# Heavy- and light-chain mutations in an antibody Fv against an alpha/beta hydrolase

The target is an alpha/beta hydrolase from Mucilaginibacter, possibly one domain of the full protein: MGINPAKIGIIGFSAGGHLASTAETHYKDALIPNKDNISLRPDFAILMYPVITFGDKTHQGSKDNLIGTTPTQAMVDLYSNEKQVTENTPPTLIIMAQDDGTVPIENAVLFYSALVKNKVKTEMHLYQKGGHGFGIDNRQSPDKWFDWCKHWLATNGF

The starting binder is an antibody Fv, with H: and L: marking its chains and residues numbered sequentially along each: VH: QVQLVQSGAEVKKPGSSVKVSCKASGGSLFIHVISWVRQAPGQGLEWMGWIFSFLDFTNYAQKFQGRVIITADESSNTAYMELNSLKSEDTAVYYCAKMDNGQVIIFGKGALGIIDIWGQGTMVTVSS VL: DIVLTQTPLSLPVSLGDQASISCRSSQSLLNIFGNTFLHWYLQKPGQSPKLLIYKVSNRYSGVPDRFSGSGSGTDFTLKISRVEAEDLGVYFCSQTSHYPRITFGAGTKLELK

Structures and outcomes alike are computed, not measured: each effect on binding is a call based on how a structure prediction model rated the interface.

## CDR-H3 and CDR-H2 beside the target's I3 to I11

Step 1 tested H:G108->Y in CDR-H3. Predicted binding was weaker, and the starting design stayed the incumbent. H:G108 had made only slight contact with target K7 and I8, and the model could not place Y108 reliably. A large aromatic ring may have been hard to fit where there had been no side chain.

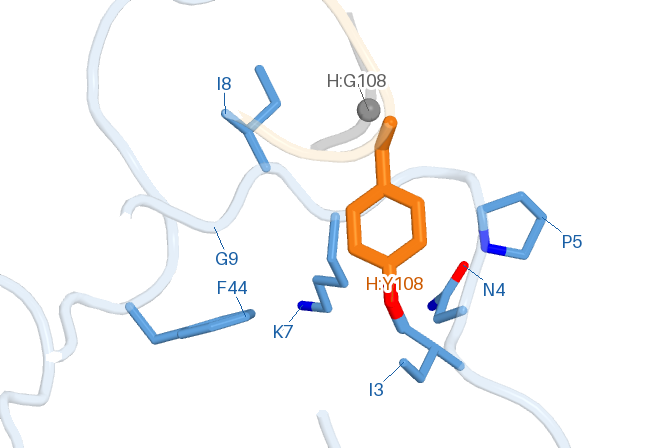
H:G108->Y, shown with target residues including P5, K7, I8 and G9; the old side chain is gray, the new one orange and the target blue. The close-ups each come from a single predicted structure, whose polar contacts are dashed; the text goes by what most predictions agree on, which may be fewer bonds.

Step 2 combined H:F57->M in CDR-H2 with H:F107->P in CDR-H3. The pair was predicted to be very harmful, so the incumbent was kept. H:F57 had rested against target I3 and P5. H:F107 had contacted G9 and I11 and shared a backbone-to-backbone hydrogen bond with G9. Neither replacement was placed with confidence. Proline's rigid ring probably suits such backbone pairing poorly, but the mutations were not separated.

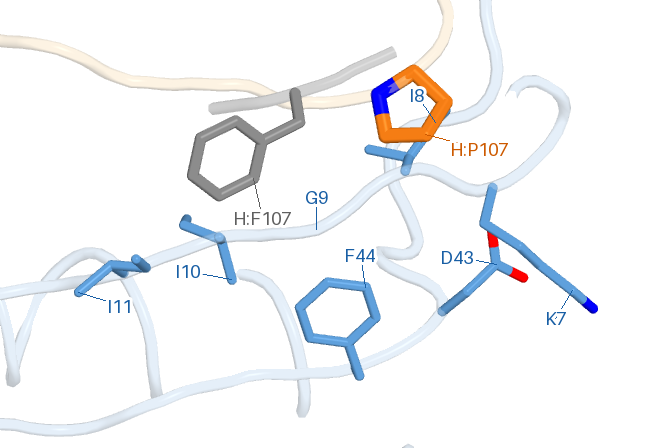
H:F107->P, with the variant laid onto the earlier design's pose, near target G9, I11 and F44.

## CDR-H1 beside the target's F146

Step 3 was a single mutation, H:F30->A in CDR-H1. It was predicted to be harmless, with binding about the same, and the incumbent was retained. The phenylalanine had lain against target F146, whereas A30 made only a faint contact with I136. H:L55 also lost its contact with I3. The aromatic ring at this position seems to have contributed little in that design.

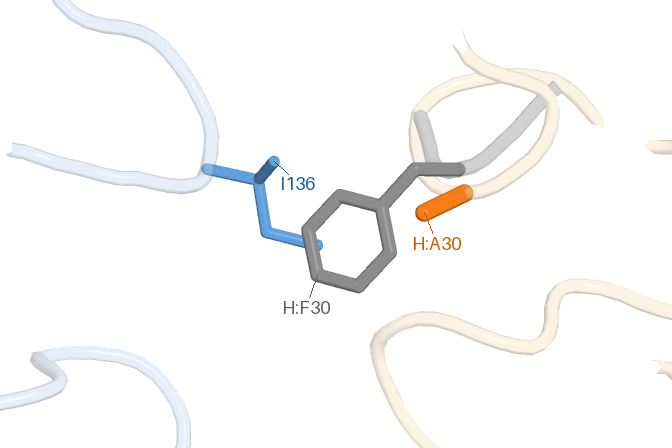
H:F30->A, with the old binder laid onto the new pose, near target I136.

## CDR-H3 and CDR-L1 around the target's L19

Step 4 joined H:V104->P in CDR-H3 to L:F33->D in CDR-L1. Predicted binding was far weaker, and the incumbent did not change. H:V104 had contacted target I10, G16 and L19, while L:F33 had sat against L19 from the light-chain side. Neither new residue had a dependable position. A charged aspartate is a poor match for a greasy leucine, which may explain part of the loss; the share due to each mutation is unknown.

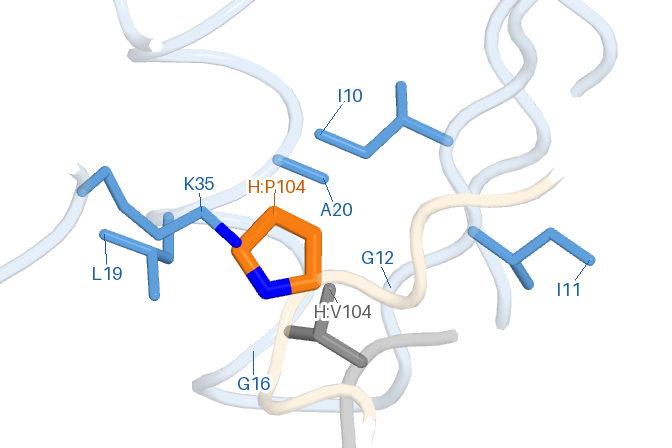
H:V104->P near target I10, G16 and L19.

## CDR-H3 along the target's I8 to G16

Step 5 paired H:Q103->G with H:K109->R. The combination was expected to hurt binding, and the incumbent stood. H:Q103 had formed a backbone-to-backbone hydrogen bond with target F13, and H:K109 had contacted I8. Both replacements lacked a reliable pose. Glycine's extra flexibility could have loosened the loop, though the arginine was changed at the same time.

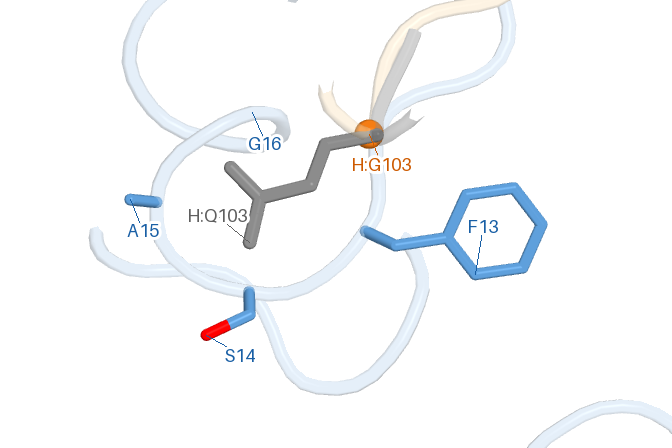
H:Q103->G near target F13, S14, A15 and G16.

Step 6 changed two neighbors, H:F107->I and H:G108->N. Predicted binding was stronger, and this design became the incumbent. I107 kept the backbone hydrogen bond with target G9 and the contacts with G9 and I11, and it added I3 and F44. The side chain of N108 hydrogen-bonded to the backbone of N4 and K7 and also met P5. In exchange, H:L55 lost L153 and H:F57 lost P5. A smaller greasy residue beside a polar one appears to have suited this stretch, but the gain belongs to the pair.

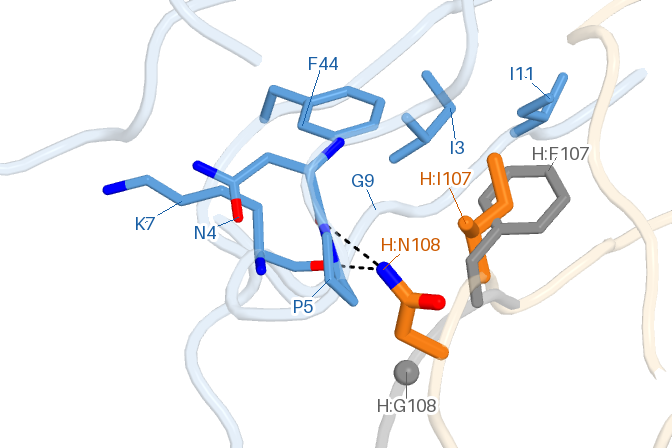
H:F107->I and H:G108->N near target N4, P5, K7, G9 and F44.

Step 7 put H:F30->I together with H:Q103->G on the new incumbent. It was predicted to be harmful, and the incumbent remained in place. Little changed in the contacts: I30 still met target I136, as the phenylalanine had, and G103 kept its backbone hydrogen bond with F13. H:I31 gained G135, while H:E74 lost F146. These small shifts do not explain the result, although a more flexible loop is again possible.

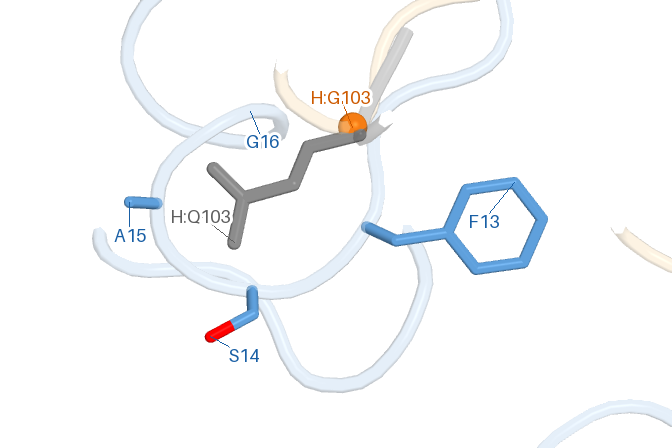
H:Q103->G in the step 7 design, near target F13, S14, A15 and G16.

Step 8 introduced H:Q103->E and H:K109->W. Predicted binding was much weaker, and the incumbent held. Yet the modelled contacts looked richer: E103 kept the backbone hydrogen bond with target F13 and added one from its side chain to the backbone of G16, while W109 met L40 as well as I8. Only H:E74's contact with F146 was lost. The contacts therefore leave this outcome unexplained.

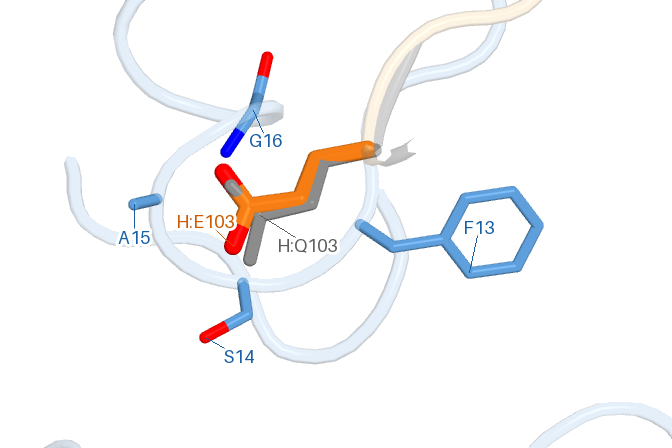
H:Q103->E near target F13, S14, A15 and G16.

Step 9 brought in H:G102->D and H:K109->R. The pair was predicted to be helpful and became the incumbent. H:G102 had no steady target contact. D102's side chain hydrogen-bonded to target S14 and to the backbone of A15, and its own backbone paired with G16. R109, by contrast, made only light contact with I8. The binder also shifted: H:I31 gained G135, H:Q103 gained F13 and H:L112 gained L19, while H:N108 lost its hydrogen bond to N4 and its contact with P5. The polar aspartate, with several hydrogen bonds, is the likelier source of the gain, but the arginine came with it.

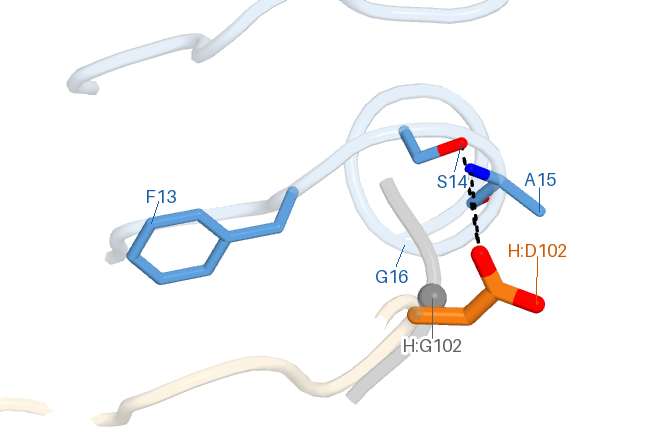
H:G102->D, with the old binder laid onto the new pose, near target S14, A15 and G16.

## CDR-H2 and CDR-H1 beside the target's G135 to F146

Step 10 coupled H:F54->M in CDR-H2 with H:A111->P in CDR-H3. It was expected to hurt binding badly, and the incumbent was unchanged. H:F54 had touched target M1, I136, W145 and F146; M54 kept only I136 and W145. Position 111 had no steady contact before or after. The pose moved as well, costing D102 its hydrogen bond to S14 and its contact with A15, while H:N108 regained N4 and P5. Losing the aromatic ring beside W145 and F146 may have mattered, though the proline could also have disturbed the loop.

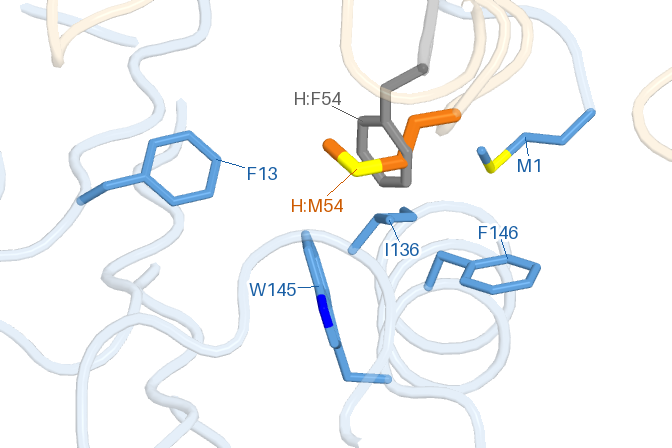
H:F54->M near target M1, I136, W145 and F146.

Step 11 was H:I31->N alone, in CDR-H1. Predicted binding was stronger, and the mutation was carried forward in a new incumbent. H:I31 had contacted target F13, G135 and I136. N31 stayed against G135, and its side chain formed a hydrogen bond to the backbone of I136. H:F54 lost W145 in the process. The new polar contact probably outweighed the greasy ones given up.

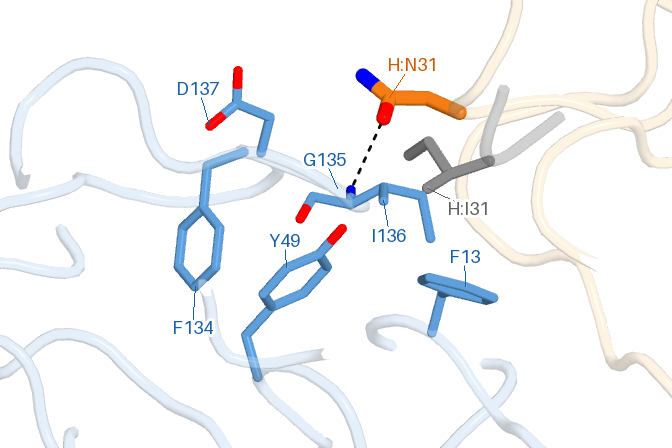
H:I31->N near target F13, G135 and I136.

Step 12 replaced one CDR-H2 residue, H:F57->H. The change was predicted to be harmless, leaving binding about the same and the incumbent as it was. By this stage neither the phenylalanine nor the histidine had a steady target contact, which fits the neutral result.

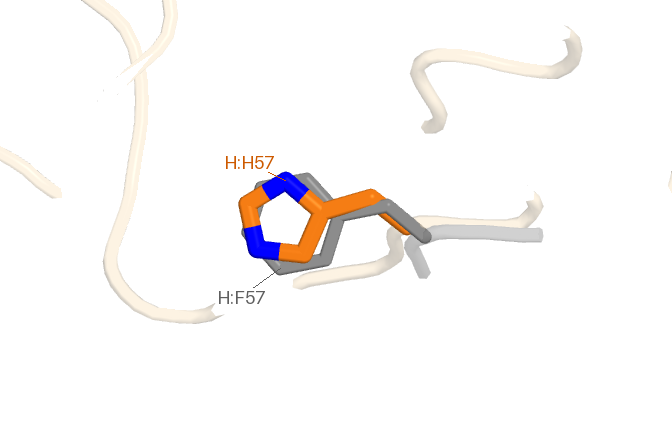
H:F57->H, with no target residue close enough to be drawn.

## CDR-H3 and its neighbors in CDR-H1 and CDR-H2

Step 13 made the single mutation H:I106->Y in CDR-H3. Predicted binding was weaker, so the incumbent was kept. H:I106 had only grazed target I8 and G9, whereas Y106 made firmer contact with I8 and I10, and H:F54 regained W145. The added contacts do not account for the loss; the larger side chain may have carried a cost elsewhere.

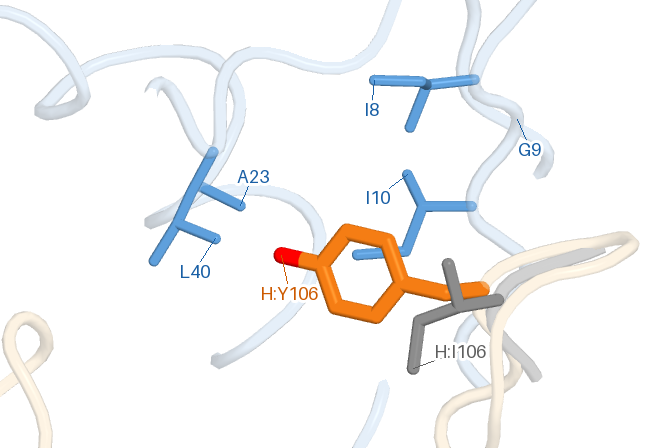
H:I106->Y near target I8, G9 and I10.

Step 14 combined H:F54->M with H:Q103->G. This was predicted to be very harmful, and the incumbent stayed. M54 touched target F13, I136 and W145 but lost F146. G103 retained the backbone hydrogen bond with F13 without the glutamine's further contact there. Elsewhere, N31 lost G135, and D102 lost its hydrogen bonds to S14 and to the backbone of A15. Giving up both the aromatic ring and the glutamine side chain may have let these neighbors slip.

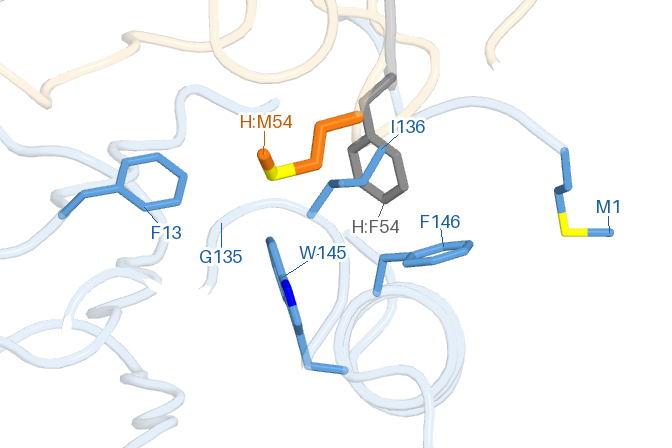
H:F54->M in the step 14 design, near target F13, I136, W145 and F146.

Step 15 tried H:S28->Q in CDR-H1 and H:L55->I in CDR-H2. Binding was predicted to be about the same, and the incumbent was not replaced. Q28 gained contact with target R139, where the serine had made almost none, and I55 still met M1. Leucine and isoleucine are similar in size and greasiness, in keeping with the small effect.

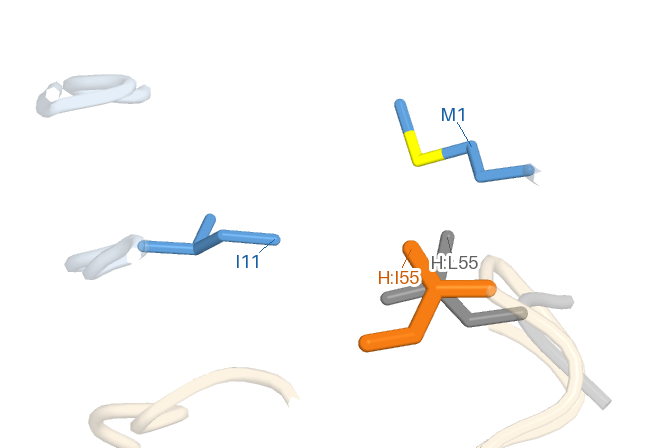
H:L55->I near target M1 and I11.

The best design overall was therefore the one from step 11, carrying H:I31->N, H:G102->D, H:F107->I, H:G108->N and H:K109->R. Its predicted binding was far stronger than the start's: VH: QVQLVQSGAEVKKPGSSVKVSCKASGGSLFNHVISWVRQAPGQGLEWMGWIFSFLDFTNYAQKFQGRVIITADESSNTAYMELNSLKSEDTAVYYCAKMDNDQVIIINRGALGIIDIWGQGTMVTVSS VL: DIVLTQTPLSLPVSLGDQASISCRSSQSLLNIFGNTFLHWYLQKPGQSPKLLIYKVSNRYSGVPDRFSGSGSGTDFTLKISRVEAEDLGVYFCSQTSHYPRITFGAGTKLELK

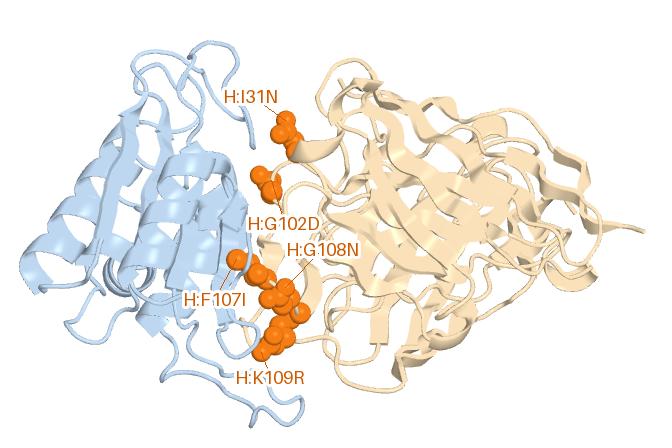
The whole final complex, with the target pale blue, the binder pale orange and the changed side chains as orange spheres.

## What this target wants from a binder

The predictions favored a CDR-H3 whose backbone paired with target G9, I11 and F13, with compact greasy side chains at H:V104 and H:I107. Proline at either position appeared only in much weaker pairs. Tyrosine was unfavorable at 106 and, in the starting design, at 108; asparagine at 108 succeeded alongside I107.

Around S14 to G16, the predictions favored a polar, hydrogen-bonding residue, as with D102. Glutamine was the safest choice at H:103, since every design with glycine or glutamate there was weaker, though always with a second mutation. Arginine at H:109 appeared in both a stronger and a weaker pair, so its own effect is unclear.

Near G135 and I136, asparagine at H:31 was the clearest single gain. An aromatic at H:54 seems worth keeping, because both methionine designs were far weaker, although neither tested it alone. Next to L19, L:F33 suits a greasy patch, and a charge there is best avoided, with the doubt that it was tested only alongside a proline. Positions H:30 and H:57 looked more forgiving, each tolerating one single replacement. Whether any of these designs truly binds remains unknown.